Q: The target is a bacterial GIY-YIG domain-containing protein: MKYFVYVLKSLKNNDIYVGSTEDLENRIQLHNSGRVKSTKAYKLWRFLEAMEFSTRSEAVRHEKFLKTGQQKEILKKKYMAS

The starting binder is a nanobody, numbered sequentially: DVQLVESGGGLVQPGGSLRLSCAASGRISSTYYLGWFRQAPGKEREFIGAIRWSGTTAYYALSEKGRFTISRDNSKNTLYLQMNSLRPEDTAVYYCAALGRISVLPSAVAYWGQGTLVTVSS

Folding the sequences together gives this model.
Amino acid sequence: MKYFVYVLKSLKNNDIYVGSTEDLENRIQLHNSGRVKSTKAYKLWRFLEAMEFSTRSEAVRHEKFLKTGQQKEILKKKYMAS
Amino acid sequence: DVQLVESGGGLVQPGGSLRLSCAASGRISSTYYLGWFRQAPGKEREFIGAIRWSGTTAYYALSEKGRFTISRDNSKNTLYLQMNSLRPEDTAVYYCAALGRISVLPSAVAYWGQGTLVTVSS
Repeated sequence: MKYFVYVLKSLKNNDIYVGSTEDLENRIQLHNSGRVKSTKAYKLWRFLEAMEFSTRSEAVRHEKFLKTGQQKEILKKKYMAS
Repeated sequence: DVQLVESGGGLVQPGGSLRLSCAASGRISSTYYLGWFRQAPGKEREFIGAIRWSGTTAYYALSEKGRFTISRDNSKNTLYLQMNSLRPEDTAVYYCAALGRISVLPSAVAYWGQGTLVTVSS
């Protein structure tokens, strides 16, 4: 009910980041304040989409799916002009 | 079918505040989000944020630094956008939208309202 899988785009290099969280707004702020090691080098990050899941295991499963090379390419095409 | 009708747009001075309303009617699934987009002249529609139709916590795509607040009145089937500290750059047509998921893409919107114009000018 409260687990999100979200997708961000770097304004610096246009890379796509996929993550999961229970608190979407706070997590996006952490990325953009440079408090997330994996993403701080390419901040700022623009929010693109999120999907809600009722369980953590469903969210983790979907996150792993979106992180596959094929799915990341689909996301890059989908949000190229965004 | 879902119908969305915006109201509350108008002329406001810089630094002012305005509250937009969106009256929603029809069959709205509890899994839908209701949200706001805006379209400035010559620009594409821009996602502002959304709230689950059955929920109270809003999600924002823009870093508005707390100037905009999305809320909903459970008893009135009404979505609100409170806009404070308005700037000329906020001049746009504001659209109420129903979405199956939170997305910045206008193509992800299932139902659009007709829009209400907000002009921020001296």

Where do they meet?

A: Binder CDR3 residues I102 and V104 form backbone hydrogen bonds with target strand residues A50 and L48, while binder S103 and L105 meet the target helix bearing K78 and Y79. Binder Y33 (CDR1) and R52 (CDR2) engage target E52, and binder Y59 (CDR2) rests against target F4 and L24. All structures and outcomes here are computed, not measured.

Q: What does Y33->R/Y59->W/L105->Y do to binding?

A: It greatly weakens predicted binding. The hydrogen-bond partner of target E52 changes and packing residues grow, but no reliable pose emerges to single out a cause.

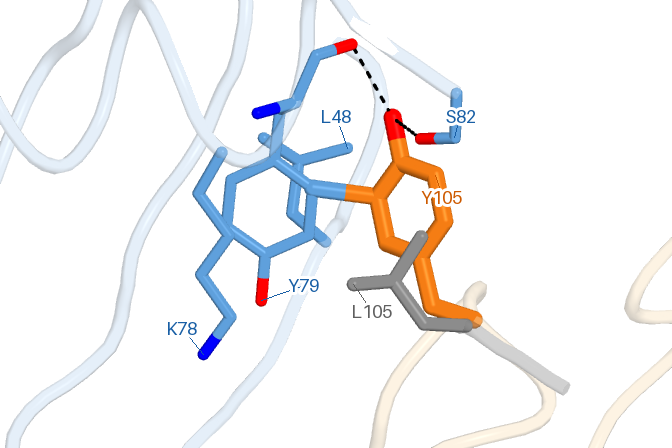
Binder L105->Y, old side chain gray and new orange, is shown with target K78 and Y79 in blue. Only one of the repeated predictions is pictured each time, with dashes for its possible hydrogen bonds; the text goes by what most predictions agree on, which may be fewer bonds.

Q: Verdict on A58->P/R101->G/S103->T?

A: Strongly detrimental, as modelled. Originally, binder A58 grazes target E25, R101 sits near the like-charged target K78, and S103 hydrogen-bonds to target Y79. The new pose is uncertain; proline and glycine may alter loop shape.

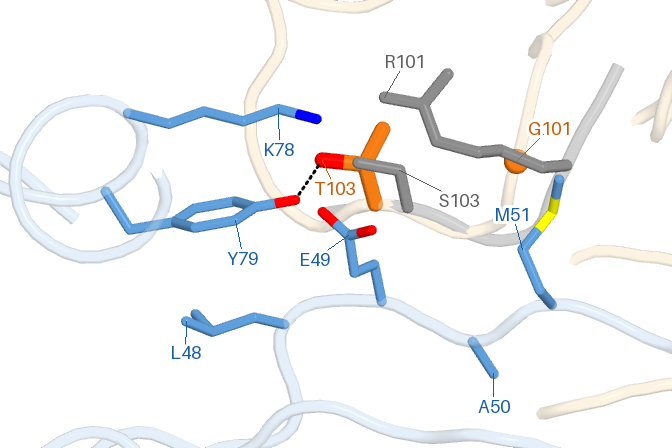
Binder S103->T/R101->G appears with target K78 and Y79.

Q: Can I102->Y/V104->W/L105->V be regarded as beneficial?

A: No, it is predicted to be very detrimental. The original side chains cover target F47, L48, K78 and Y79. Large aromatics may not fit there, though no dependable pose confirms this.

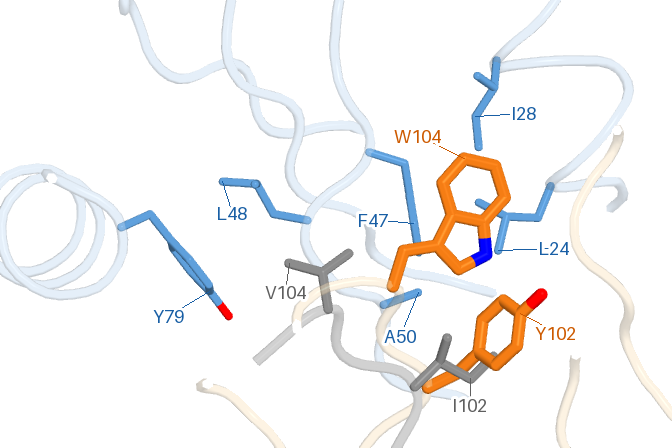
Binder I102->Y/V104->W appears with target F47, L48 and Y79.

Q: Is T31->S/A58->P/R101->G worth pursuing?

A: No, it is expected to bind worse. Binder T31 has no lasting target contact, and the mutant cannot be placed reliably. A58->P/R101->G recurs here, casting suspicion on that pair.

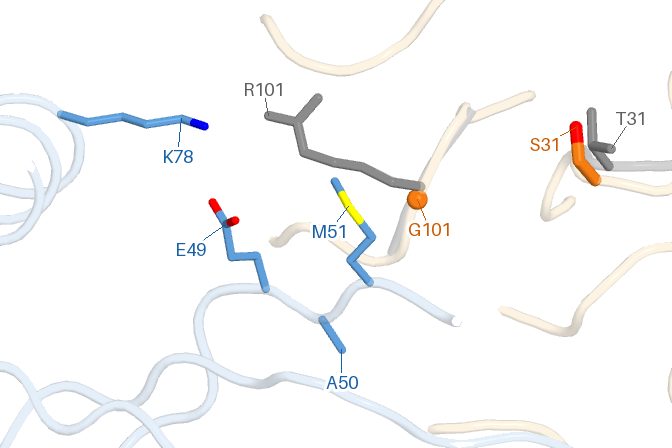
Binder R101->G/T31->S appears with target E49, M51 and K78.

Q: What does R101->Y/S103->T do to binding?

A: It greatly strengthens predicted binding, and this mutant becomes the working design. Where arginine put a positive charge beside target K78, tyrosine hydrogen-bonds to that lysine and lies against target E49 and M51. Binder T103 keeps the hydrogen bond to target Y79, and I102 gains packing against target A50. Trading repulsion for packing plausibly helps, but neither substitution is tested alone.

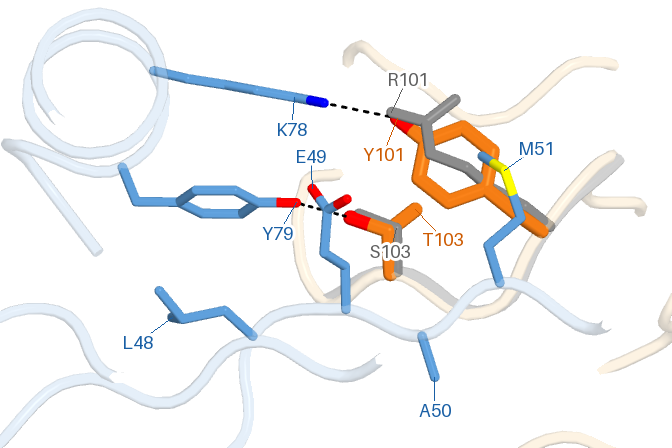
Binder R101->Y/S103->T appears with target E49, M51, K78 and Y79.

Q: Verdict on G100->P/T103->S/L105->N?

A: Strongly detrimental in the prediction. Serine still bonds to target Y79, but the polar asparagine loses leucine's contact with target K78, and binder I102 loses its packing against target A50. Proline makes no stable contact and might constrain CDR3.

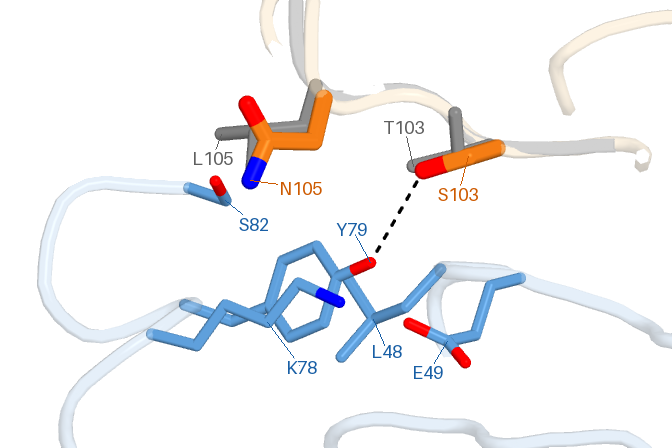
Binder T103->S/L105->N appears with target K78 and Y79.

Q: Can R52->K/Y101->H/I102->T be regarded as beneficial?

A: No, predicted binding is far worse, with no trustworthy pose. Shorter side chains may compromise the salt bridge to target E52 and the packing along target F47, E49, A50 and M51.

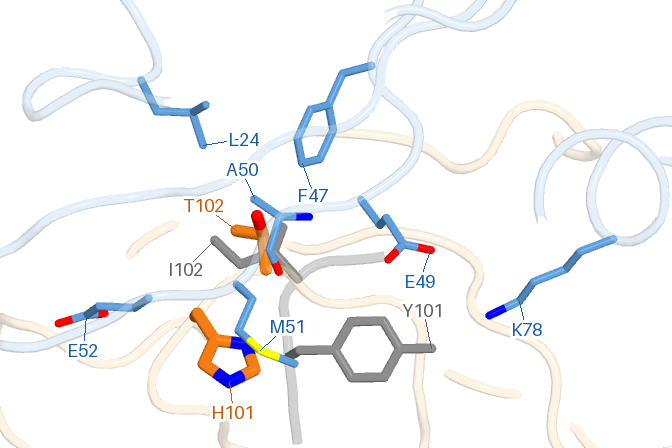
Binder I102->T/Y101->H appears with target F47, E49 and M51.

Q: Is R52->N/I102->M/V104->W worth pursuing?

A: No, it is expected to bind far worse. Asparagine removes the charge that pairs with target E52, and tryptophan may crowd target F47, L48 and Y79. The pose is too uncertain to tell.

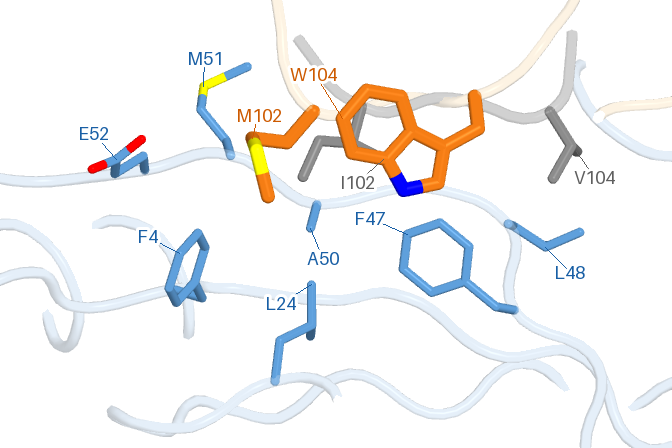
Binder I102->M/V104->W is overlaid on the earlier pose, with target F47, L48 and A50.

Q: What does Y59->D/T103->A do to binding?

A: It sharply weakens modelled binding, leaving no reliable pose. Aspartate replaces a ring beside hydrophobic target F4 and L24, and alanine lacks a hydroxyl for target Y79. Either could be costly.

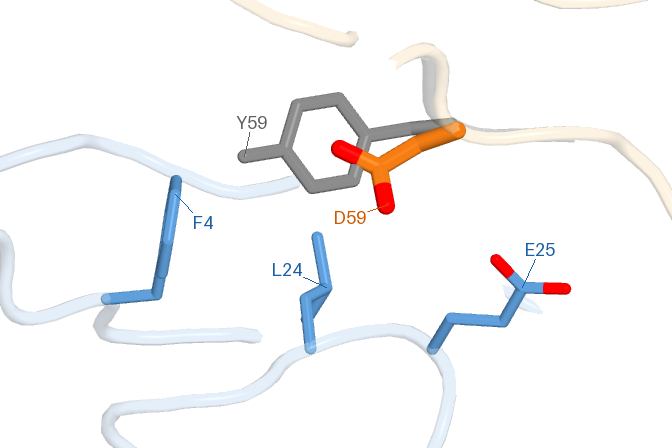
Binder Y59->D is overlaid on the earlier pose, with target F4, L24 and E25.

Q: Verdict on A58->P/G100->K/Y101->R?

A: Very detrimental, as computed. Arginine gains a salt bridge to target E49 but gives up tyrosine's packing and its hydrogen bond to target K78. Binder positions 58 and 100 still lack steady contacts. The ring may matter more than a charge pair, although the proline could also hurt.

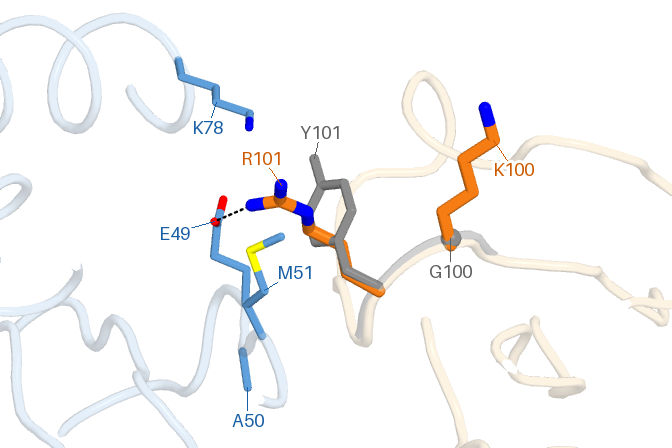
Binder Y101->R/G100->K appears with target E49, M51 and K78.

Q: Can A58->H/V104->D be regarded as beneficial?

A: No, it is predicted to be highly detrimental. Aspartate keeps valine's contacts with target L48 and forms a salt bridge with target R46, but loses target F47 and Y79. Histidine only brushes target E25. Binder T57 gains packing against target F4, while I102 loses it against target A50. Charge seems a poor replacement for covering those aromatic rings.

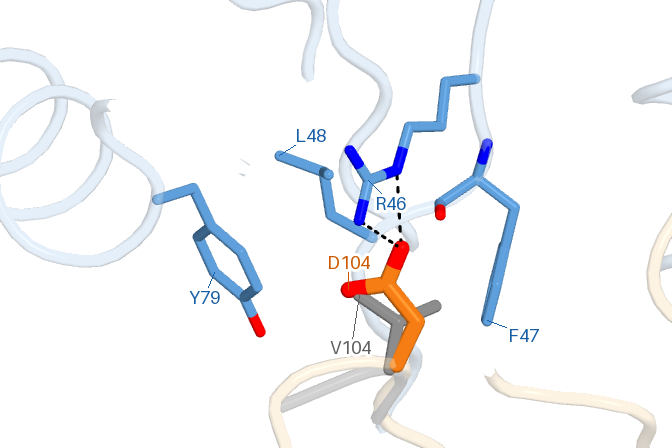
Binder V104->D appears with target R46, F47, L48 and Y79.

Q: Is T31->S/G100->R/V104->I worth pursuing?

A: Yes, it is expected to bind better and becomes the working design. Isoleucine keeps valine's contacts with target F47, L48 and Y79, perhaps filling the space more fully. Binder S31 and R100 make no steady contact, and binder R52 is no longer near the like-charged target K2. The contacts don't establish which substitution helps.

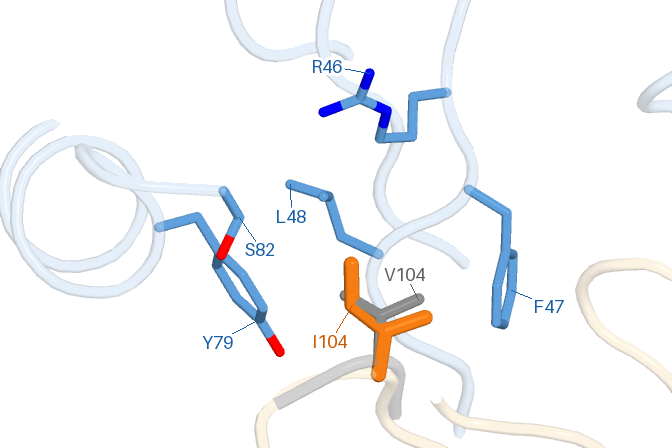
Binder V104->I appears with target F47, L48 and Y79.

Q: What does R100->G/T103->S/I104->V do to binding?

A: It weakens predicted binding. The substituted positions keep their contacts, though binder R52 again approaches target K2. Serine and valine each lose a methyl group, which may loosen the fit.

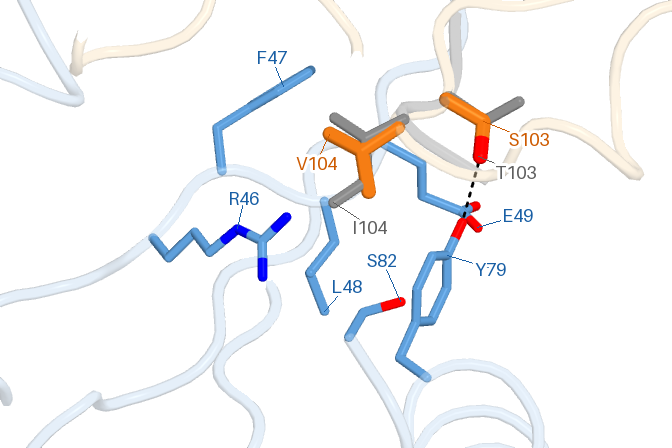
Binder I104->V/T103->S appears with target F47, L48 and Y79.

Q: Verdict on L34->M/Y59->F/L99->M?

A: Beneficial in the prediction, so this is now the working design. Binder Y59 was resting against target F4; phenylalanine instead nestles among target L24, E25, I28 and F47. Dropping the hydroxyl may let the ring settle into this largely hydrophobic patch. Neither methionine steadily touches the target, but indirect contributions remain possible.

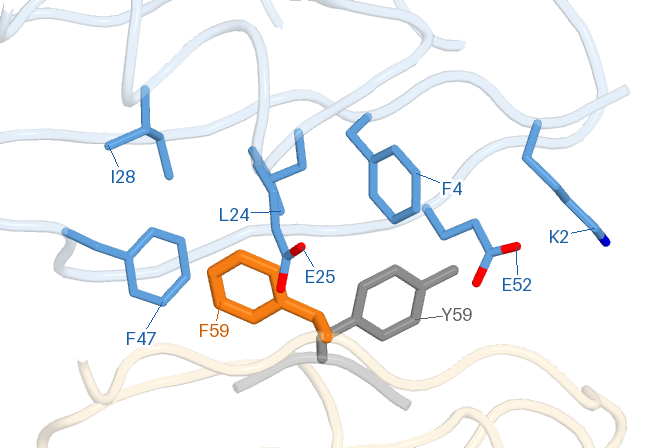
Binder Y59->F appears with target F4, L24, E25, I28 and F47.

Q: Can R52->S/Y101->V/L105->M be regarded as beneficial?

A: No, it is modelled as detrimental. Serine offers target E52 only a hydrogen bond in place of a salt bridge and packing. Valine still touches target E49 and M51 but loses the bond to target K78, while methionine preserves leucine's contacts. The diminished polar interactions are plausible causes.

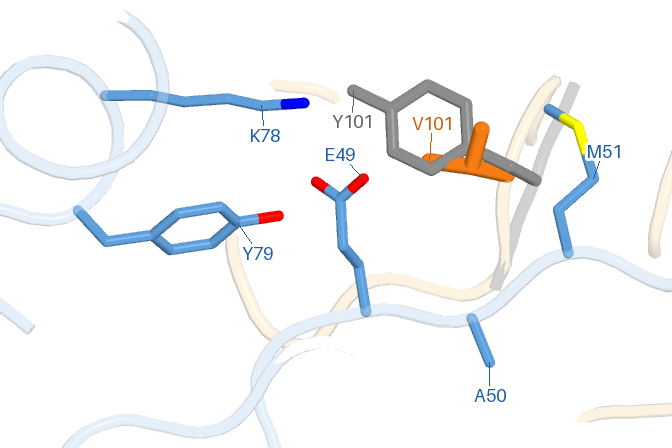
Binder Y101->V appears with target E49, M51 and K78.

Q: Is F59->Y/T103->S/I104->V worth pursuing?

A: No, it is expected to bind far worse. Tyrosine keeps target L24 but loses target E25, I28 and F47. Contacts at binder 103 and 104 persist, which points toward the added hydroxyl, though the smaller side chains may contribute.

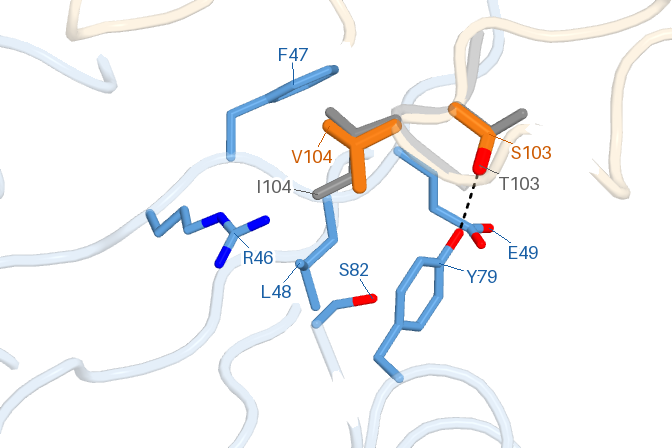
Binder I104->V/T103->S is shown with target F47, L48 and Y79.

Q: What does R52->Y/F59->Y/T103->H do to binding?

A: It greatly weakens predicted binding. Binder Y52 lies against target F4 and L24, leaving target E52 without its salt bridge. Binder Y59 merely grazes target F47, which the binder's own F47 now contacts. Histidine trades the hydrogen bond to target Y79 for packing against target E49. The new contacts apparently cannot make up for those lost.

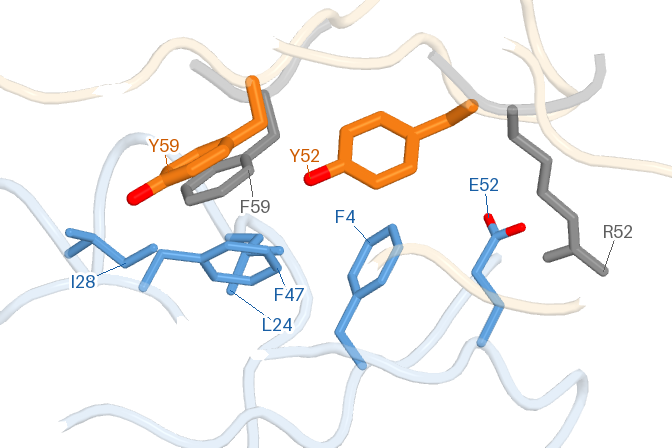
Binder R52->Y/F59->Y, with the old binder overlaid on the new pose, appears with target F4, L24, F47 and E52.

Q: Which design comes out best overall?

A: The one carrying T31->S/L34->M/Y59->F/L99->M/G100->R/R101->Y/S103->T/V104->I, which has a confidently modelled interface and is predicted to bind far better than the start: DVQLVESGGGLVQPGGSLRLSCAASGRISSSYYMGWFRQAPGKEREFIGAIRWSGTTAFYALSEKGRFTISRDNSKNTLYLQMNSLRPEDTAVYYCAAMRYITILPSAVAYWGQGTLVTVSS

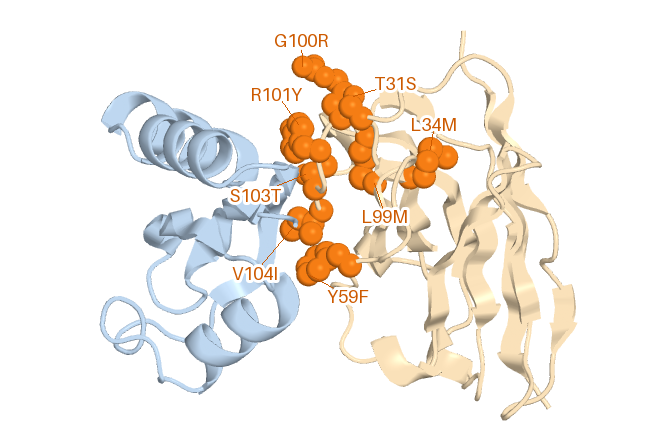
The final complex shows the target in pale blue and the binder in pale orange, with substituted side chains as orange spheres.

Q: What does this target want from a binder?

A: The predictions favor a CDR3 that pairs its backbone with target L48 and A50 and covers the adjoining surface with aliphatic side chains: isoleucine at binder 102 and 104, leucine at 105. Binder 101 suits tyrosine, which combines packing with a hydrogen bond to target K78, and 103 suits a small hydroxyl-bearing residue such as threonine, facing target Y79. Elsewhere, they favor binder F59 against target L24, I28 and F47, and binder R52 and Y33 engaging target E52.

They disfavor mutants with aspartate at binder 59 or 104, large aromatics at 102 or 104, arginine at 101, proline at 58 or 100, or a replacement for R52. Because the substitutions come in groups, each of these preferences remains an inference.